The binder, an antibody Fv, covers a patch of strands and loops on a bacterial Lcl C-terminal domain-containing protein. Exposed aromatic side chains lie beside acidic and basic ones across this surface.

Target: MKRTLRTMLVMAIMIMITSACASQDRFIVHHGNGTVLDTKTNLMWAAKDNGSDVNWPGAKSYCENYYAGGFRDWRMPTKDELAGLYDAQQTREAPCAGNFNIHIVTDAIKTTCFGTWSSETRNADASLFDFVYGRQDWYLQTHTYGIRALPVRNNK

Starting Fv: VH: EVQLVESGGGLVQPDGSLRLSCAVSGYSISSNFYWNWIRQTPGKGLEWVASVSYDGKTSYNPSVKGRITISRDGSKNTFYLQMNSLRAEDTAVYYCAKALGFLPRYAFDVWGQGTLVTVSS VL: DIQLTQSPSSLSASVGDRVTITCRASKSVSDDGHNDLNWYQQKPGRAPKLLIYAASLLQSGVPSRFSGSGSGTHFTLTISSLQPEDFATYYCQQDYSGPVTFGQGTKVEIK

Predicted structure:
Amino acid sequence: MKRTLRTMLVMAIMIMITSACASQDRFIVHHGNGTVLDTKTNLMWAAKDNGSDVNWPGAKSYCENYYAGGFRDWRMPTKDELAGLYDAQQTREAPCAGNFNIHIVTDAIKTTCFGTWSSETRNADASLFDFVYGRQDWYLQTHTYGIRALPVRNNK
Amino acid sequence: EVQLVESGGGLVQPDGSLRLSCAVSGYSISSNFYWNWIRQTPGKGLEWVASVSYDGKTSYNPSVKGRITISRDGSKNTFYLQMNSLRAEDTAVYYCAKALGFLPRYAFDVWGQGTLVTVSS
Amino acid sequence: DIQLTQSPSSLSASVGDRVTITCRASKSVSDDGHNDLNWYQQKPGRAPKLLIYAASLLQSGVPSRFSGSGSGTHFTLTISSLQPEDFATYYCQQDYSGPVTFGQGTKVEIK
């Protein structure tokens, strides 16, 4: 009798766990280690950007030296990876200027200003993704204003 | 919250000079954005006049051909429109405005209340 | 310079009506799926207020009854259900190339 009841409870728990997995959120937040998995792309993001203006070499260094979750393969995102976080229908205030919106698909990844540096370079310029307009732009690598670093890694 | 307030409008004689000021609060004009002057003539629409960027780069509507200079003073968080050799066609309400987002975009998301400049005939 | 022509120049409508305003550019203000066209509302004695940027993106604090669409040289502003506070003049504006230019305006009067 007790073995039969425990077997039915374990199966009920497994059914509930399976049902919860089938009711999938795109972004899985790992509380306590500062990472967010995007299940659509299988990319793992830092839960927040660096919080301040940074030039491109500084952003590259920030991303490559990032360590959340104990991982050592953090990198700067590509422009297309950042574009994958854009959603024109989502409107969120950016704390850096107070009177404008950014269009990021989730509030689980805390972005704090207009744009985020991406890994592409072109001579003295580097690429960024602008979350206000949903566009990639080229700026001098020494430019800092309103541009953040947001680490990413491939989930393995 | 970013706010812009114009001052310096009034009545001016033809061929005279006037300096408009736009005081900015809630954000440093040296940190980002393009800072603009836009005018509206009575019975006409809106005309962009000039822009100065956070790093001091200026641009002008060709229609104001060297009579008008935009400038800024980061220590006062203020930018200016110097108007010389004024003509009747310069009679307008002058607004200062902030452009939204990164360069080189000019959607004007914050405006001042406007200041009237009248060039007497 | 890119000339913007709005139509109609004015209109009268009742509360609850769907209103559509057209803006036509003398040359394309679009590049690679991006549209450099903005819409403003101006009430008498007031500064213009940004409603829509990049043809279709709603500015912060703007009611969802306002929407924009279009590409290339043809753009529309739509008010899905006109309210008494929507009495104003509406302007389109391009920031694609050359000097920034505005349309001549469309006056919306409530019957």

Numbering runs sequentially along each chain. Binder residues carry the prefix VH or VL, and target residues have none. All structures and binding outcomes are computed rather than measured. Each variant is compared with the parent, the best design up to that point.

## Variant 1

VH N32Y changes a CDR-H1 residue that rests against Y145. Set against the parent, the variant has superior predicted binding and takes its place. The tyrosine keeps Y145, reaches C96 and G146, and hydrogen-bonds to D53. Its longer, hydroxyl-tipped side chain probably accounts for the gain.

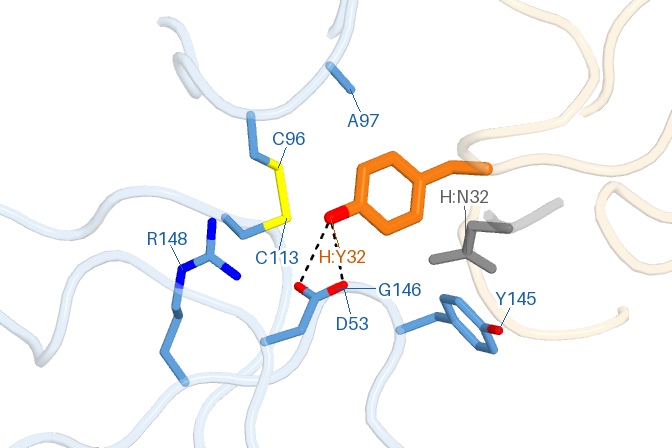
VH N32Y near D53, C96 and Y145, with the old side chain gray, the new one orange and target residues blue. Each close-up shows one of several predicted models, with close polar atoms joined by dashes; the text follows the consensus of the predictions, so the two can differ.

## Variant 2

VH Y27T + S31D + F33L alters CDR-H1, where VH Y27 touches A97, VH S31 grazes Y145, and VH F33 meets A97 and F100. According to the prediction, the variant binds far worse than the parent. No reliable complex emerges, though removing two rings plausibly costs hydrophobic contact.

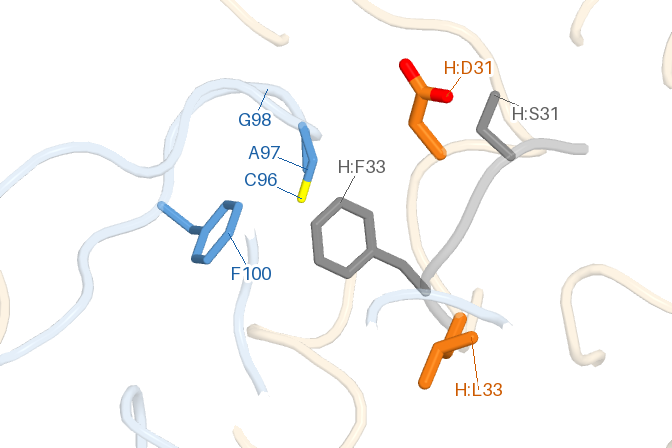
VH F33L + S31D near A97 and F100, overlaid on the parent's pose.

## Variant 3

VH Y32V + L100T with VL H34Q replaces the tyrosine bonded to D53, a CDR-H3 leucine against V132 and Y133, and a CDR-L1 histidine against R135. Predicted affinity falls sharply. The Fv shifts, the valine cannot bond to D53, and the threonine loses V132. These losses may outweigh the glutamine's new hydrogen bond to R135.

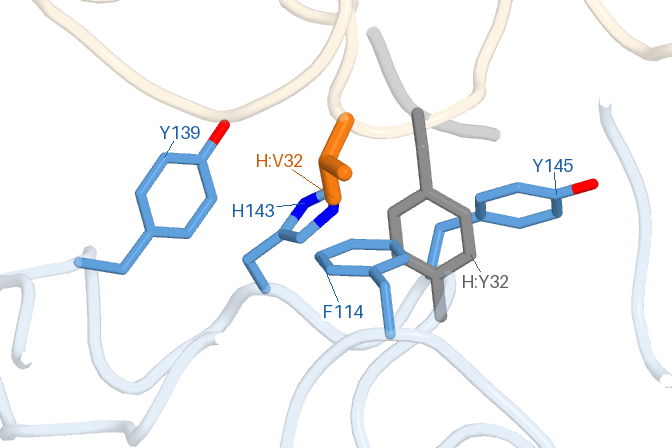
VH Y32V near Y139, H143 and Y145, with the parent overlaid on the variant's pose.

## Variant 4

VH Y32R + L100F + F102D changes the same tyrosine and leucine, plus a CDR-H3 ring contacting C96, F100, F114 and their neighbors. The combination appears highly unfavorable to modelled binding. Its placement is uncertain, but a carboxylate in such nonpolar surroundings is a likely liability.

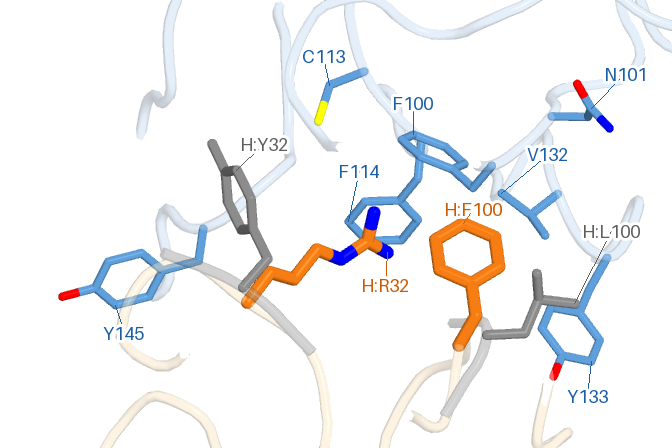
VH Y32R + L100F near V132, Y133 and Y145, overlaid on the parent's pose.

## Variant 5

VH S31N + Y32N with VL L58S swaps the serine grazing Y145, reverses the tyrosine bonded to D53, and changes a CDR-L2 leucine with no stable contact. Against the parent, computed binding is superior, and all three swaps carry forward.

The Fv settles differently. VH N31 lies against Y145, VH N32 has no lasting contact, and the VL S58 backbone hydrogen-bonds to N101. VH F33 gains Y139, VH F102 forms a backbone hydrogen bond to it, and VH L103 reaches D130. The new arrangement seems to more than repay the lost tyrosine, although no single swap can be credited.

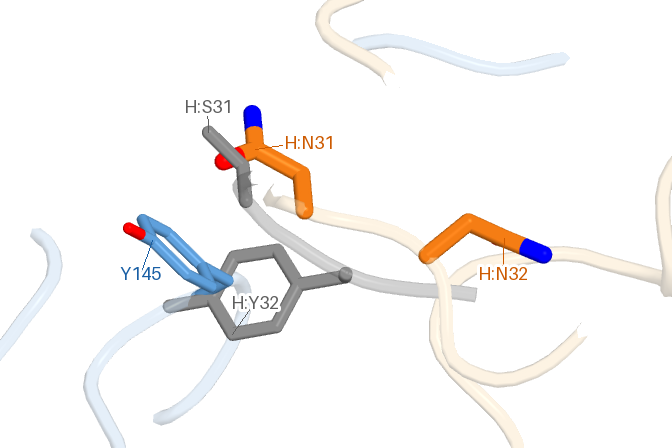
VH Y32N + S31N near Y145, with the parent overlaid on the variant's pose.

## Variant 6

VH N31Q + L100P + R105D alters the Y145 contact, the leucine against F100, V132 and Y133, and a CDR-H3 arginine that touches Y133 and R135 and salt-bridges D137. The prediction has this variant binding far worse. No dependable structure results. Aspartate could repel D137, and proline could distort the loop.

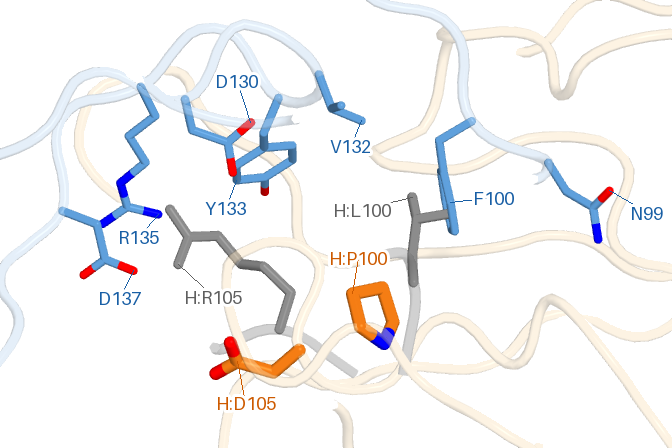
VH R105D + L100P near F100, Y133, R135 and D137.

## Variant 7

VH N31S + R105A with VL H34K changes the residues meeting Y145, D137 and R135, respectively. Expected affinity drops steeply, and the Fv cannot be placed with confidence. Alanine gives up the salt bridge and lysine brings positive charge near R135, either of which might contribute.

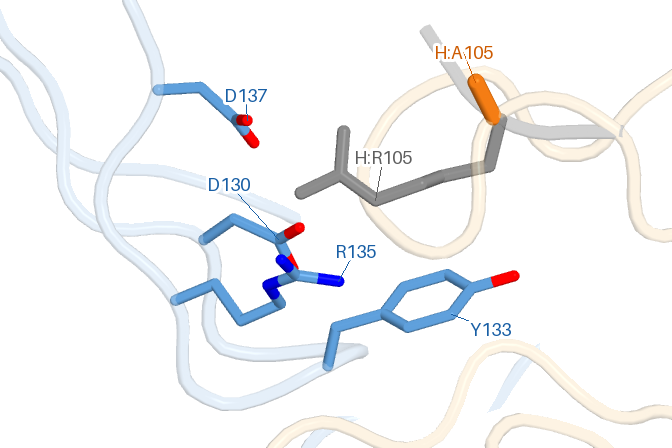
VH R105A near Y133, R135 and D137, overlaid on the parent's pose.

## Variant 8

VH N31I alone replaces the asparagine against Y145. In the model, this swap is strongly unfavorable to binding. Isoleucine only brushes Y145, while VH F33 loses Y139, VH F102 loses Y145 and VH L103 loses F114. A branched, nonpolar side chain here may unsettle the neighboring loops.

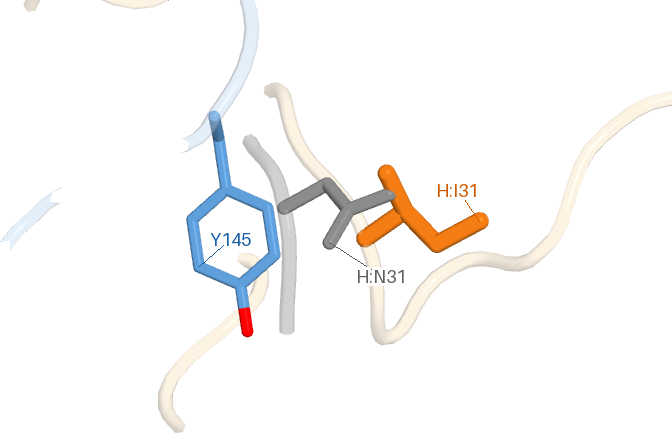
VH N31I beside Y145.

## Variant 9

VH N31R + F102Y with VL S60G alters the Y145 contact, the ring against F114 and Y145, and a CDR-L2 serine that bonds to E93 and touches F100. Predicted binding proves far inferior to the parent's. The arginine gains a salt bridge to D53, but the tyrosine lacks the backbone bond to Y139 and glycine loses E93. The lost bonds, together with fewer VH L103 contacts, probably dominate.

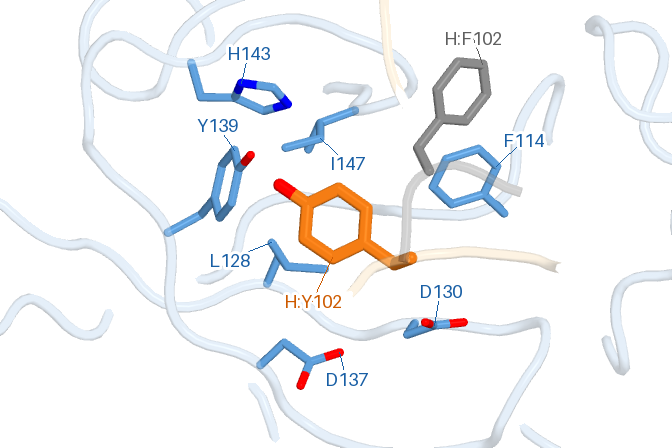
VH F102Y among F114, L128, Y139 and H143.

## Variant 10

VH N31S with VL H34K + P99T changes the contacts with Y145 and R135, plus a CDR-L3 proline with no persistent partner. The variant is predicted to bind far worse and yields no credible complex. It shares two swaps with variant 7 but keeps VH R105, so removing that arginine is not required for such a loss.

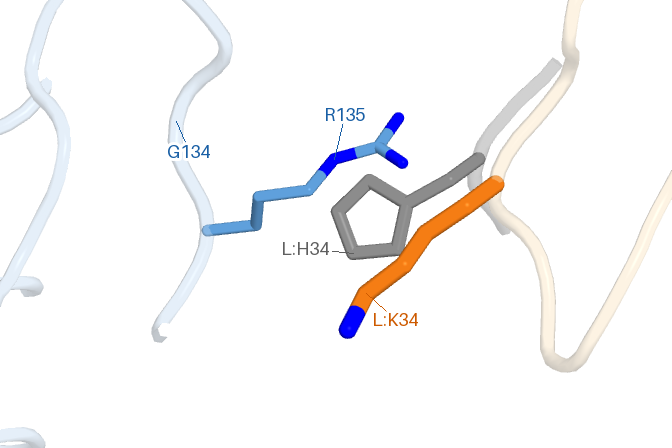
VL H34K near G134 and R135.

## Variant 11

VH L103I isomerizes a CDR-H3 leucine touching F114, D130, V132 and Y133. Computed affinity worsens. Isoleucine trades F114 and V132 for R135 and D137, and VH R105 loses its salt bridge. Since size is unchanged, the branching pattern seems to matter.

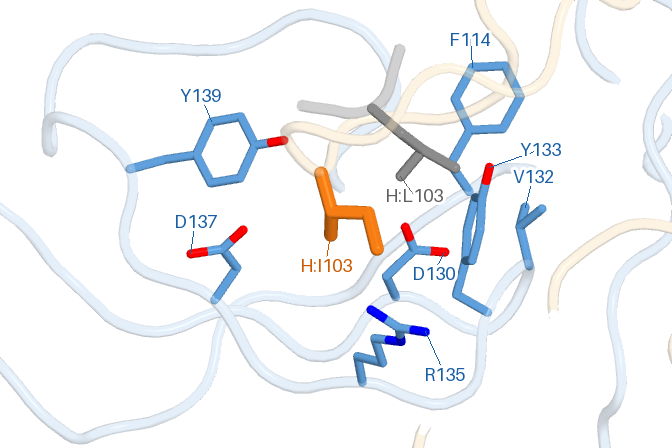
VH L103I among F114, D130, V132 and Y133.

## Variant 12

VH S30K replaces a CDR-H1 serine that holds no target contact. The swap seems inconsequential for predicted binding, and the parent stays. Lysine merely skims Y145 and VH L100 loses V132, consistent with a peripheral position.

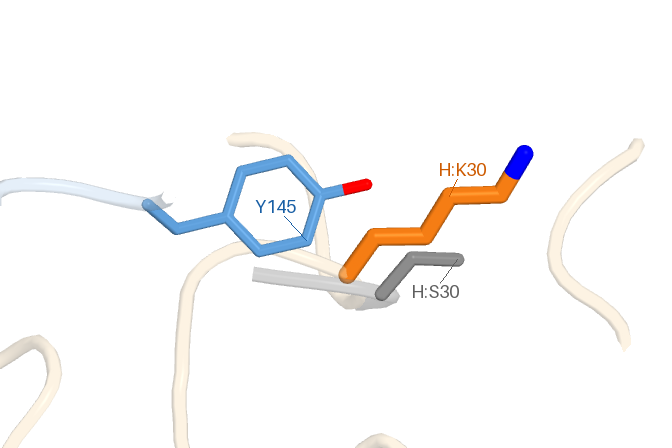
VH S30K near Y145.

## Variant 13

VH N31S + P104N + R105L changes the Y145 contact and the CDR-H3 proline and arginine that both meet D137. Relative to the parent, modelled binding is far inferior. The geometry is unresolved, but leucine cannot bond to D137 through its side chain, and losing proline may loosen the loop.

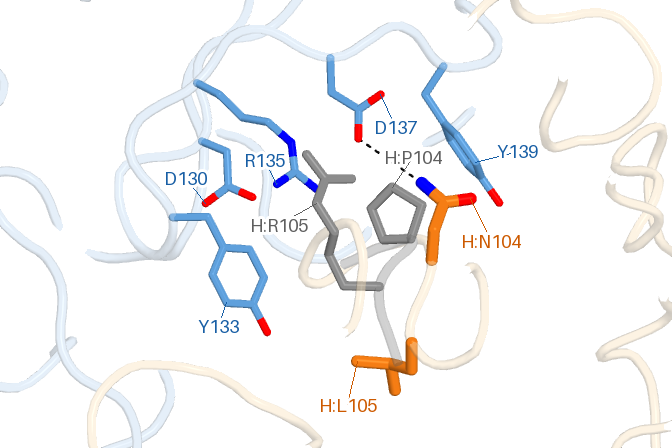
VH R105L + P104N near R135, D137 and Y139.

## Variant 14

VH S30F + R105Y with VL S60Y replaces the noncontacting serine, the arginine paired with D137, and the serine bonded to E93. The prediction has the variant binding better, and it becomes the parent.

VH Y105 lies against Y133 and R135 and hydrogen-bonds to D137, keeping a polar link without placing like charges together. VL Y60 retains the E93 bond and spreads over N99, F100 and N101. The VL N35 backbone gains a bond to R135, while VH F30 makes no stable contact. The tyrosines are the likelier contributors, but neither is tested alone.

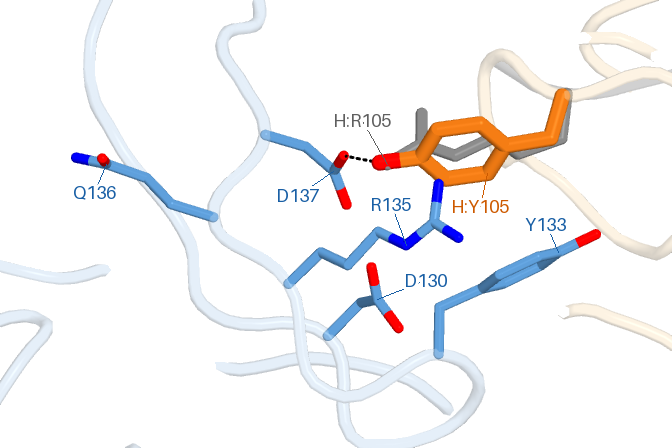
VH R105Y beside Y133, R135 and D137.

## Variant 15

VH N31S + L100P with VL Y60S alters the Y145 contact, the leucine spanning F100, V132 and Y133, and the tyrosine bonded to E93. Predicted affinity declines greatly. The Fv moves, proline keeps only F100, VL S60 loses E93, and VH F102 leaves Y139. Thinner contact across both chains is the probable cause.

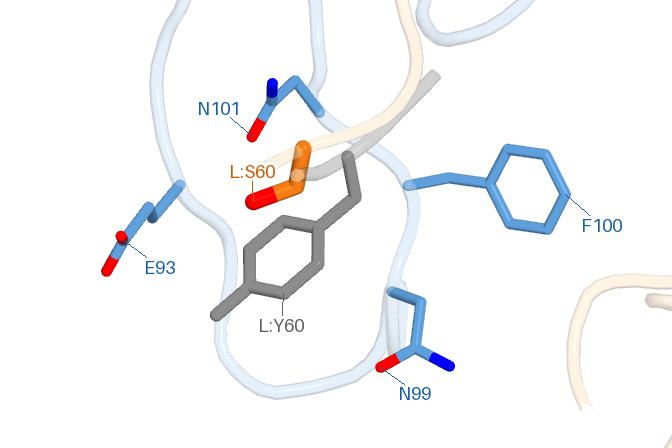
VL Y60S near E93, N99, F100 and N101.

## Variant 16

VH Y105K with VL H34K + S58L changes the residues meeting D137, R135 and N101, respectively. The set appears very unfavorable to computed binding. VH K105 makes no bond to D137, and both lysines lie near R135, suggesting repulsion. VL L58 keeps the backbone bond to N101, which therefore does not require serine.

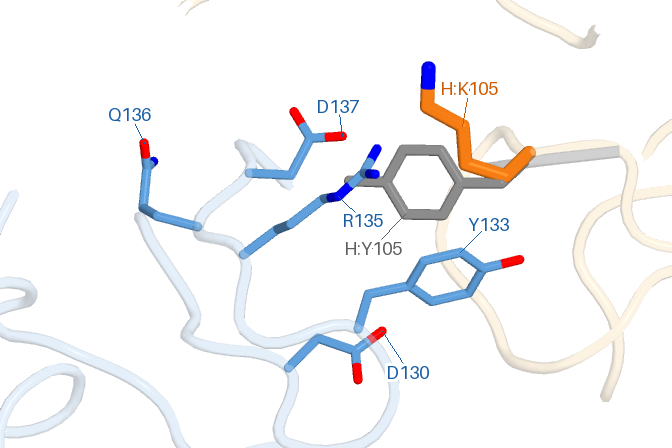
VH Y105K near Y133, R135 and D137.

## Variant 17

VH F33K with VL L57R + Y60Q replaces the ring against Y139, a CDR-L2 leucine against A88, H103 and Y133, and the tyrosine bonded to E93. Predicted binding is far inferior to the parent's. No trustworthy model results, but flexible polar chains probably substitute poorly at these closely fitted sites.

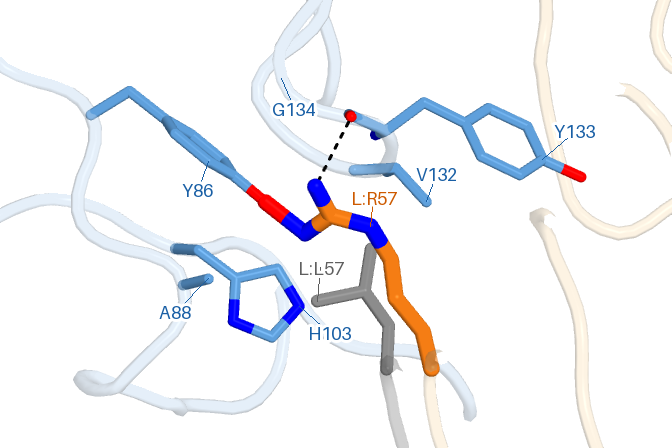
VL L57R near A88, H103 and Y133.

## What the target favors

Variant 14 is the best design, with a confidently modelled interface and predicted binding far better than the starting Fv's. It carries VH S30F + S31N + R105Y and VL L58S + S60Y.

Final Fv: VH: EVQLVESGGGLVQPDGSLRLSCAVSGYSIFNNFYWNWIRQTPGKGLEWVASVSYDGKTSYNPSVKGRITISRDGSKNTFYLQMNSLRAEDTAVYYCAKALGFLPYYAFDVWGQGTLVTVSS VL: DIQLTQSPSSLSASVGDRVTITCRASKSVSDDGHNDLNWYQQKPGRAPKLLIYAASLSQYGVPSRFSGSGSGTHFTLTISSLQPEDFATYYCQQDYSGPVTFGQGTKVEIK

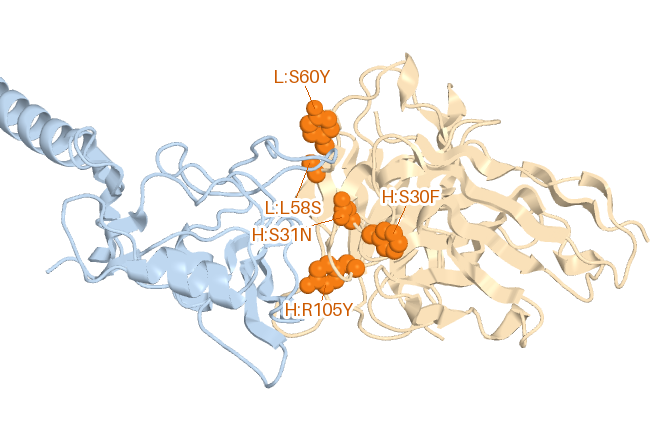
The final complex, with the target pale blue, the Fv pale orange and side chains that differ from the start as orange spheres.

The predictions favor a nonpolar CDR-H3 core, with leucines at VH 100 and 103 against V132 and Y133 and phenylalanine at VH 102 against F114 and Y139. VH F33 and P104 also meet Y139, while VL Y53, A54 and L57 surround Y133. At Y145, asparagine is the preferred VH 31 residue in this pose, whereas VH 30 appears tolerant.

At the charged sites, the models favor tyrosines that combine broad contact with a hydrogen bond: VH 105 to D137 and VL 60 to E93. R135 is met by VL H34, the VL N35 backbone and a salt bridge from VL D36.

The predictions disfavor isoleucine at VH 31 or 103, each tested alone. They also argue against lysine near R135, proline at VH 100, and charged replacements for the nonpolar contacts, although that evidence comes only from combined swaps.